User: The target is the ATP-dependent Clp protease adaptor ClpS from a Dehalococcoidia bacterium: MIAPPPRATEPALPETDLDEEALLALIPPYRVILHNDEHNTMDHVVESLVRCVPSLTVEAAAAIMFEAHNEGKATVIECPKEAAEHYRGALESCGLTATIEPA

The starting design is a 79-residue minibinder: DLSFEEYLEEARKLLEKAKSLAADNPELMKVVSSMLKIADEIEEEFKKIDSEEEKIIYILIMKGFVSYLRKELEKIEKQ

Where do they meet?

Expert: The binder's second and third helices lie against a mostly helical site. There the target offers hydrophobic M42, V46, V58 and F66, polar H69 and N70, and acidic D43, E47, E59 and E71. Structures are predicted and each effect is judged by a computed score, with nothing measured in a lab.

User: The first step mutates the binder with Y58D and E72K. Y58 rests on target D43, and E72 sits near the like-charged target E71. What happens?

Expert: The pair is disfavored by the calculation, so the start remains the running best. K72 forms a salt bridge with target E71, but D58 puts an acid beside target D43. That repulsion may contribute, though other contacts shift too.

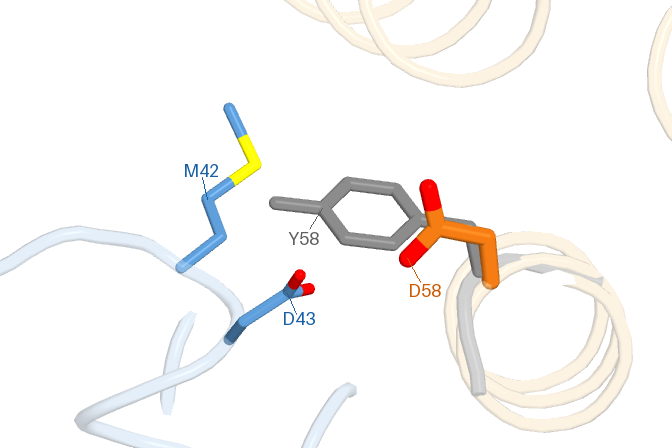
Y58D beside target M42 and D43, with the old side chain gray, the new one orange and target residues blue. Dashes in these pictures mark polar contacts in a single prediction; a bond that most other predictions lack is treated as absent in the text.

User: What about I42V with K63N? I42 touches target M42 and F66, and K63 makes a salt bridge with target E59.

Expert: This variant is inferior by the score. V42 reaches target M42 but not F66, and N63 touches target E59 without pairing charges. Either loss could be responsible.

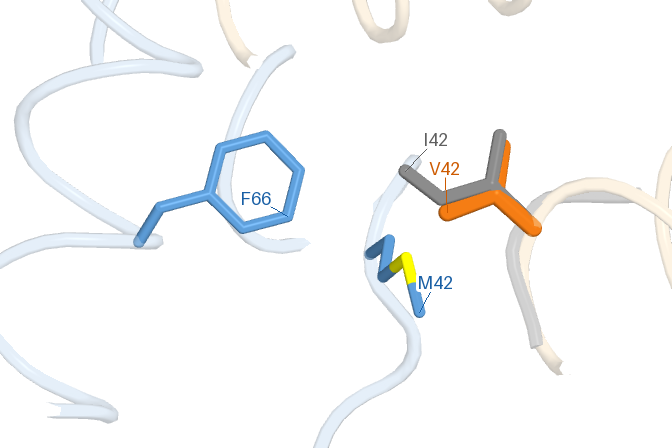
I42V with target M42 and F66.

User: Suppose K63N comes with I38F, where the isoleucine lies against target F66 and H69.

Expert: The calculation strongly disfavors that, and the binder cannot be placed reliably. The larger ring may crowd the interface, but there are no contacts to confirm it.

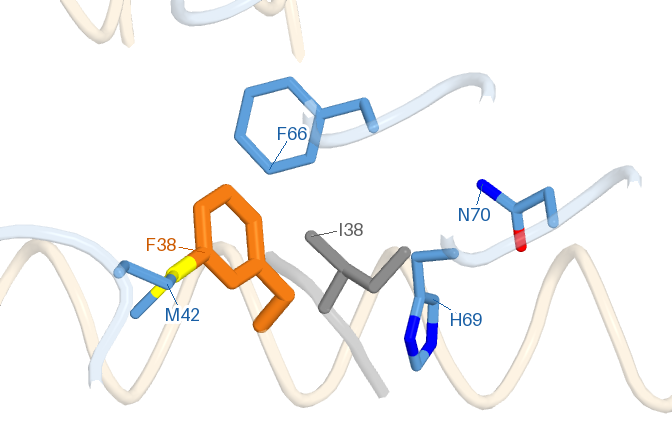
I38F near target M42, F66, H69 and N70.

User: And G64R with Y68N? G64 grazes target E59, A62, A63 and F66. Y68 lies on target F66 and E67 and hydrogen-bonds to target N70.

Expert: By the score it is far inferior, with no dependable binding arrangement. Arginine may be too long for the space over the glycine, and asparagine gives up a broad aromatic surface.

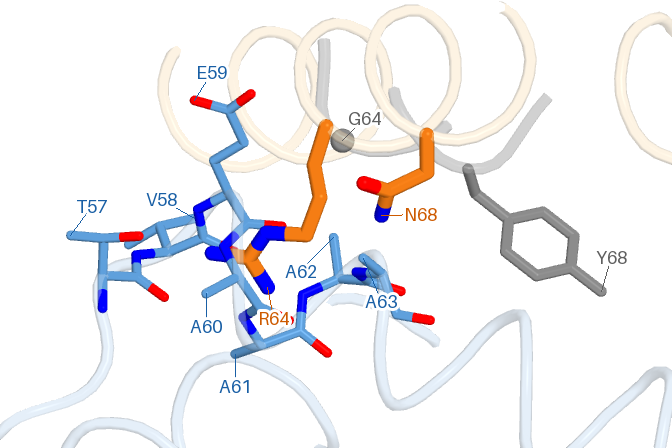
Y68N and G64R, overlaid on the earlier design's pose, by target residues T57 through A63.

User: How do I42A and Y58F fare? The old residues touch target M42 and F66, and target D43, respectively.

Expert: They are disfavored by the calculation. A42 has no lasting contact, while F58 settles on target M42 in place of D43. As with I42V, shortening position 42 plausibly costs hydrophobic packing, though neither step isolates it.

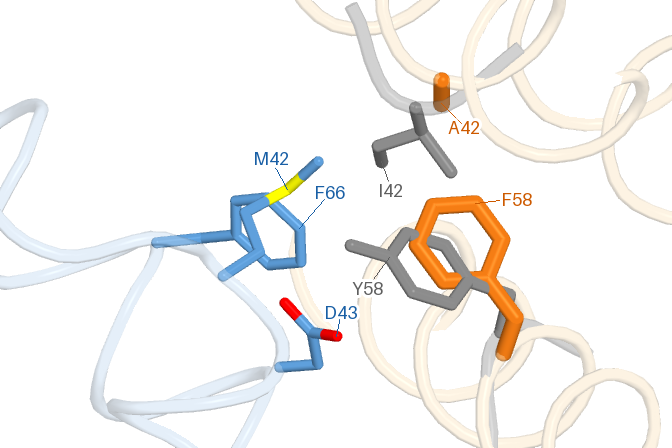
Y58F and I42A with target M42, D43 and F66.

User: Next come E54Q and Y68I. E54 sits close to the target acids D43 and E47, and Y68 spans target F66, E67 and N70.

Expert: The result is much inferior by the score. Q54 hardly reaches those acids. I68 touches target A63 and F66 but lacks the hydrogen bond, and binder K63 loses its salt bridge. Losing the ring may outweigh any relief from repulsion.

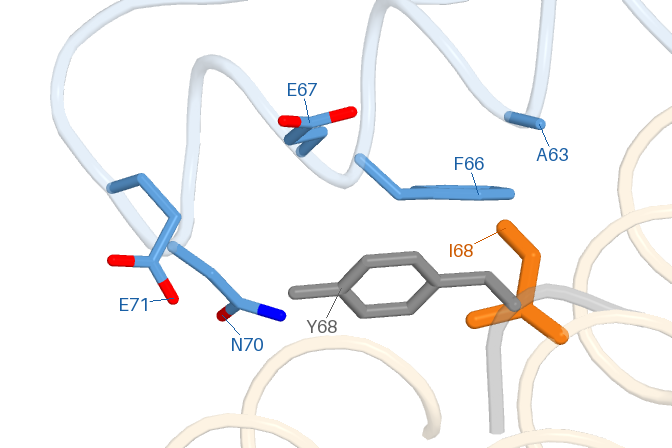
Y68I among target A63, F66, E67, N70 and E71.

User: What of E54K with I57L? E54 faces those same acids, and I57 only brushes target D43, E47 and V58.

Expert: This pair is favored by the calculation, and both mutations enter the running best. K54 forms a salt bridge with target D43, and L57 fits against target D43, E47 and V58. Turning repulsion into attraction and packing more closely could both help.

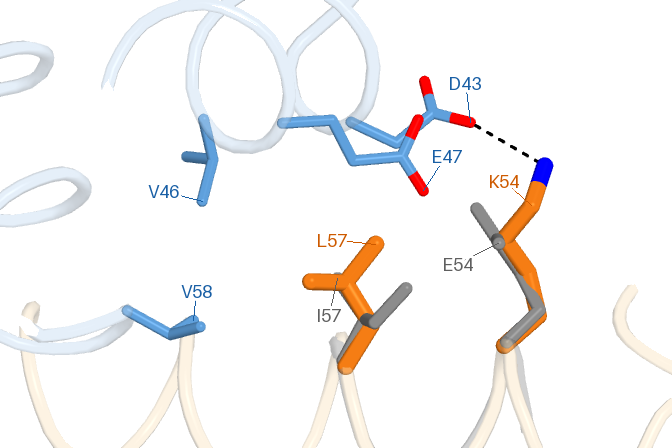
I57L and E54K with target D43, V46, E47 and V58.

User: On that design, what do I38F and L57K do? I38 contacts target F66 and H69, and L57 has the packing just described.

Expert: They are heavily disfavored by the calculation. F38 still touches the same residues, and K57 gains salt bridges to target D43 and E47, so the contacts don't explain the drop. An added salt bridge is no guarantee of improvement.

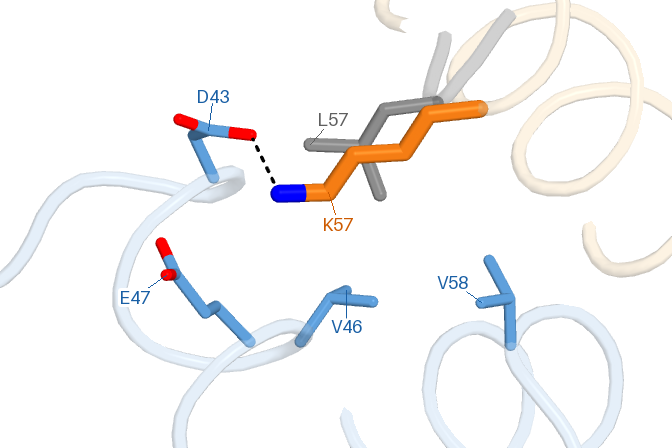
L57K facing target D43, V46, E47 and V58.

User: Consider K63R and Y68M. K63 pairs with target E59, while Y68 touches target A63, F66 and E67 and bonds to target N70.

Expert: The score puts this far below the running best. R63 preserves the salt bridge, but M68 retains only target F66. The missing ring is the likelier cause.

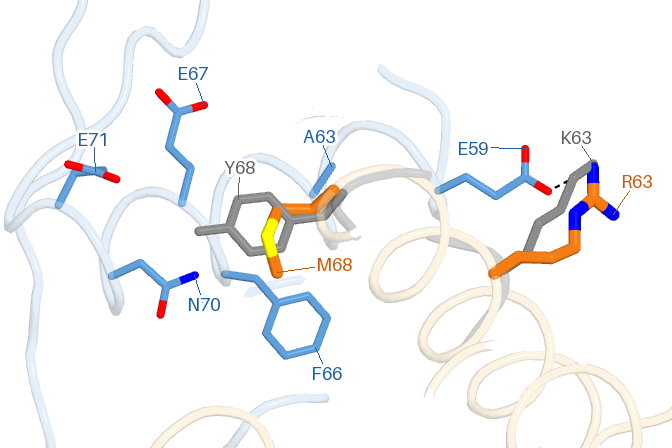
Y68M and K63R with target E59, A63, F66, E67, N70 and E71.

User: How about Y58E and E72R, replacing the tyrosine on target D43 and the acid near target E71?

Expert: The calculation is about indifferent, and the running best stands. Binder E58 sits near the like charge of target D43, while R72 pairs with target E71. The effects may cancel, but the contacts don't show why the similar first step does worse.

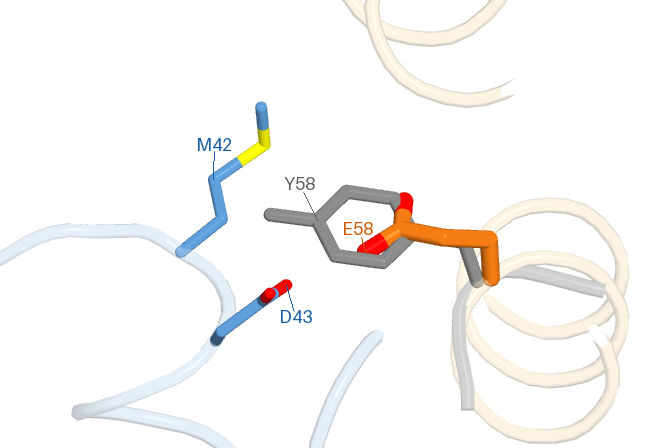
Y58E beside target M42 and D43.

User: And L57H with Y58V? L57 lies on target D43, E47 and V58, and Y58 on target D43.

Expert: That is greatly inferior by the score, and no trustworthy pose emerges. Changing both neighbors may remove too much support around target D43.

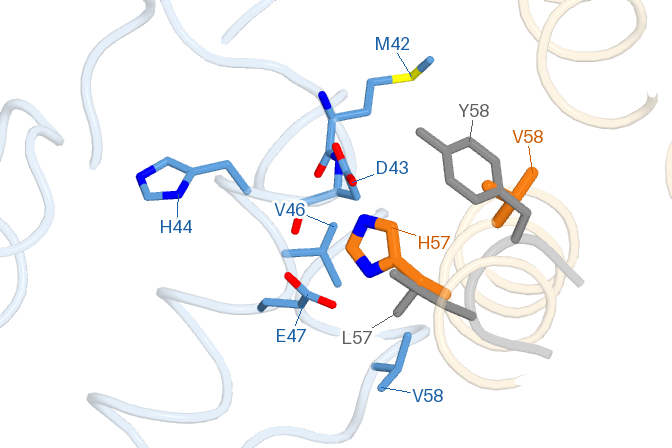
L57H and Y58V, overlaid on the earlier design's pose, near target M42, D43, E47 and V58.

User: What follows from I38E and F65R? Both old residues touch target F66, and I38 also meets target H69.

Expert: The calculation disfavors them sharply, leaving the binder's placement uncertain. Charged groups are costly to bury and probably make poor partners for the ring of target F66.

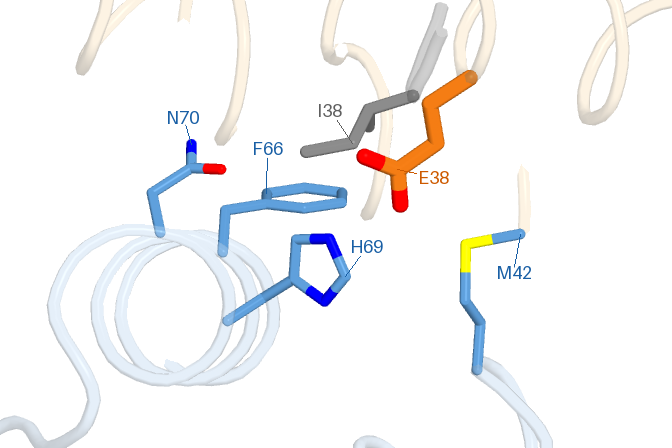
I38E, overlaid on the earlier design's pose, near target M42, F66, H69 and N70.

User: Take L60R and G64V. L60 rests on target V58, and G64 scarcely reaches target E59, A62, A63 and F66.

Expert: The variant is superior by the score and becomes the running best. V64 nestles against the residues glycine only grazed, seemingly filling a gap suited to a compact side chain. R60 keeps target V58 and takes over the salt bridge to target E59 from binder K63. Elsewhere, binder K37 pairs with target E38, and binder E45 gains contacts with target T41 and the M42 backbone. Neither mutation can be credited alone.

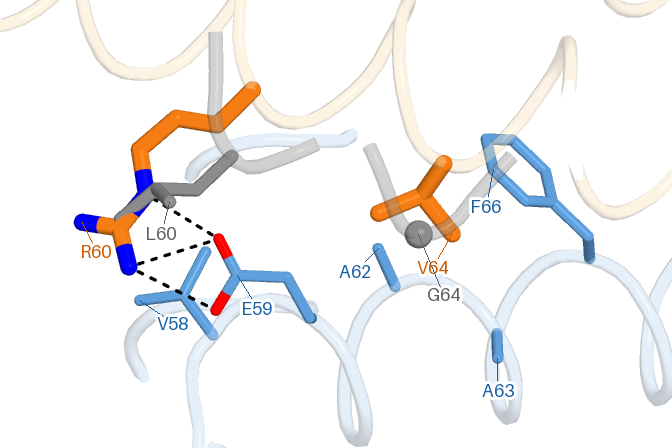
G64V and L60R with target V58, E59, A62, A63 and F66.

User: From there, what about E45K and Y68F? E45 touches target T41 and M42, bonding to the latter's backbone near target D43. Y68 touches target F66, E67 and N70, bonding to N70.

Expert: The score is about level, so neither is kept. K45 only skims target T41, and F68 stays on target F66 and N70 without the hydrogen bond. This suggests the ring at binder position 68 matters more than its hydroxyl.

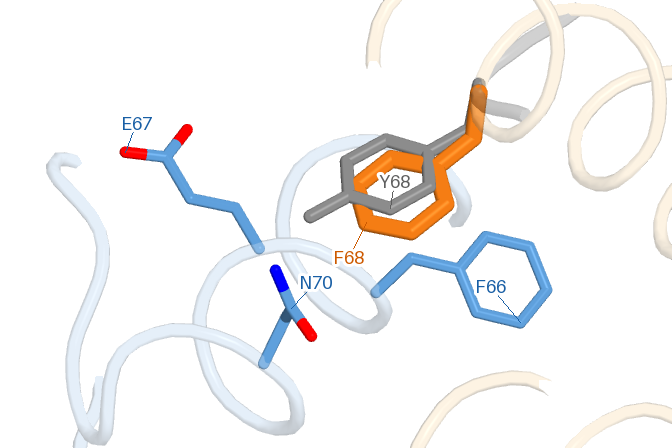
Y68F against target F66, E67 and N70.

User: And E45Q with Y58V? E45 has those same contacts, and Y58 now lies on target D43, hydrogen-bonding to its side chain and backbone.

Expert: This step is strongly disfavored by the calculation. Q45 keeps the backbone bond and adds a bond to target D43, whereas binder V58 has no stable contact. The valine is the likelier culprit, perhaps too short to reach.

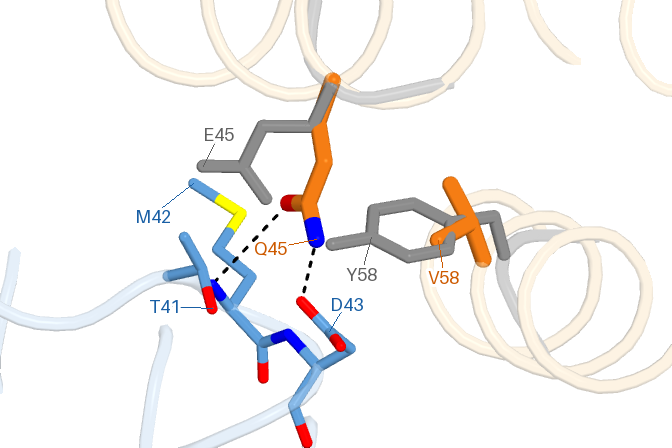
E45Q and Y58V by target T41, M42 and D43.

User: What do L57I and I61Y give? L57 touches target D43 and E47, and I61 sits on target M42, V46 and F66.

Expert: They give a design inferior by the score. I57 hardly meets target D43. Y61 hydrogen-bonds to that acid and touches target V46 and V58, but leaves target M42 and F66. The polar bond probably fails to repay the lost packing.

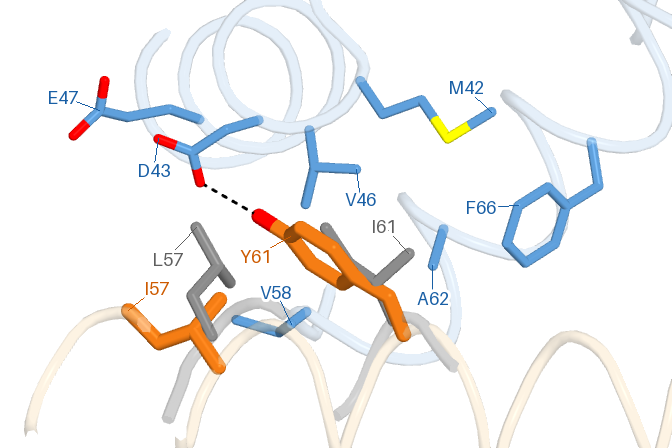
I61Y and L57I among target M42, D43, V46, E47, V58 and F66.

User: How about V31L and I38L? V31 just brushes target N70, and I38 lies against target F66 and H69.

Expert: The calculation has no clear preference, and the running best is unchanged. L31 rests on target N70, and L38 keeps the isoleucine's partners, suggesting that a similarly sized aliphatic side chain is tolerated there.

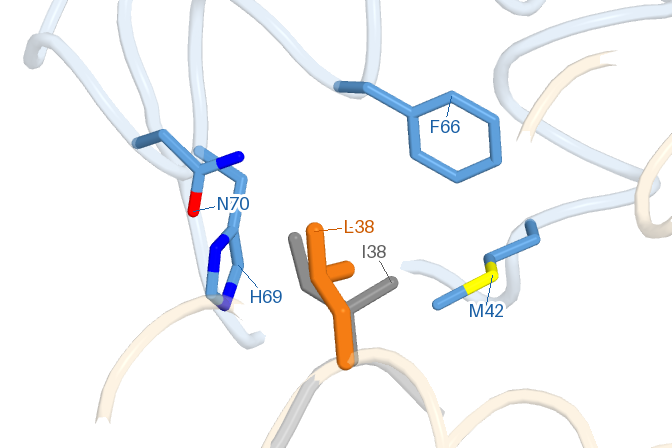
I38L near target M42, F66, H69 and N70.

User: Which design is best overall?

Expert: It carries E54K, I57L, L60R and G64V, is far superior to the start by the score, and has a confidently predicted interface: DLSFEEYLEEARKLLEKAKSLAADNPELMKVVSSMLKIADEIEEEFKKIDSEEKKILYIRIMKVFVSYLRKELEKIEKQ

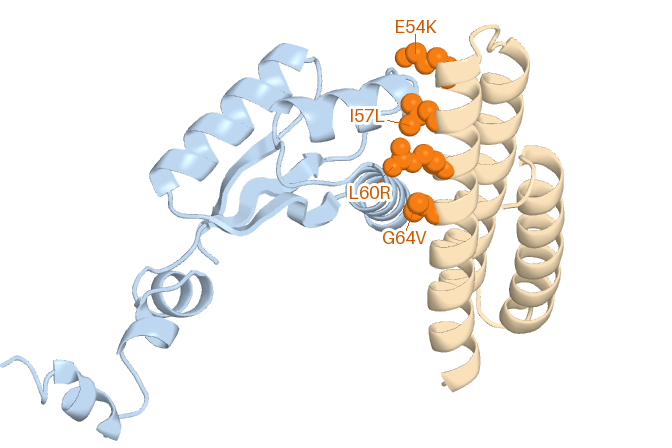
The final complex, with the target pale blue, the binder pale orange and side chains that differ from the start as orange spheres.

User: What does this target want from a binder?

Expert: The mutations all come in pairs, so preferences at single positions are inferences. The predictions favor a hydrophobic center, with binder I38, I42, I61, V64 and F65 gathered around target F66 and reaching target M42, V46, A62 and A63. On the binder, position 38 accepts isoleucine or leucine, 64 suits a compact nonpolar side chain, and 68 does best with an aromatic ring.

Around that center they favor positive charge at particular places, with binder K54 facing target D43 and E47 and binder R60 facing target E59. Binder L57 and Y58 cover target D43, while binder S34, K37 and E45 add polar contacts that appear more dispensable.

The predictions argue against shortening binder position 42, removing the ring at 68, or placing a large ring at 38 or 61, valine at 58, or charge in the center. Even beside the target's acids they favor keeping leucine at binder position 57, where a snug fit seems to matter more than extra salt bridges.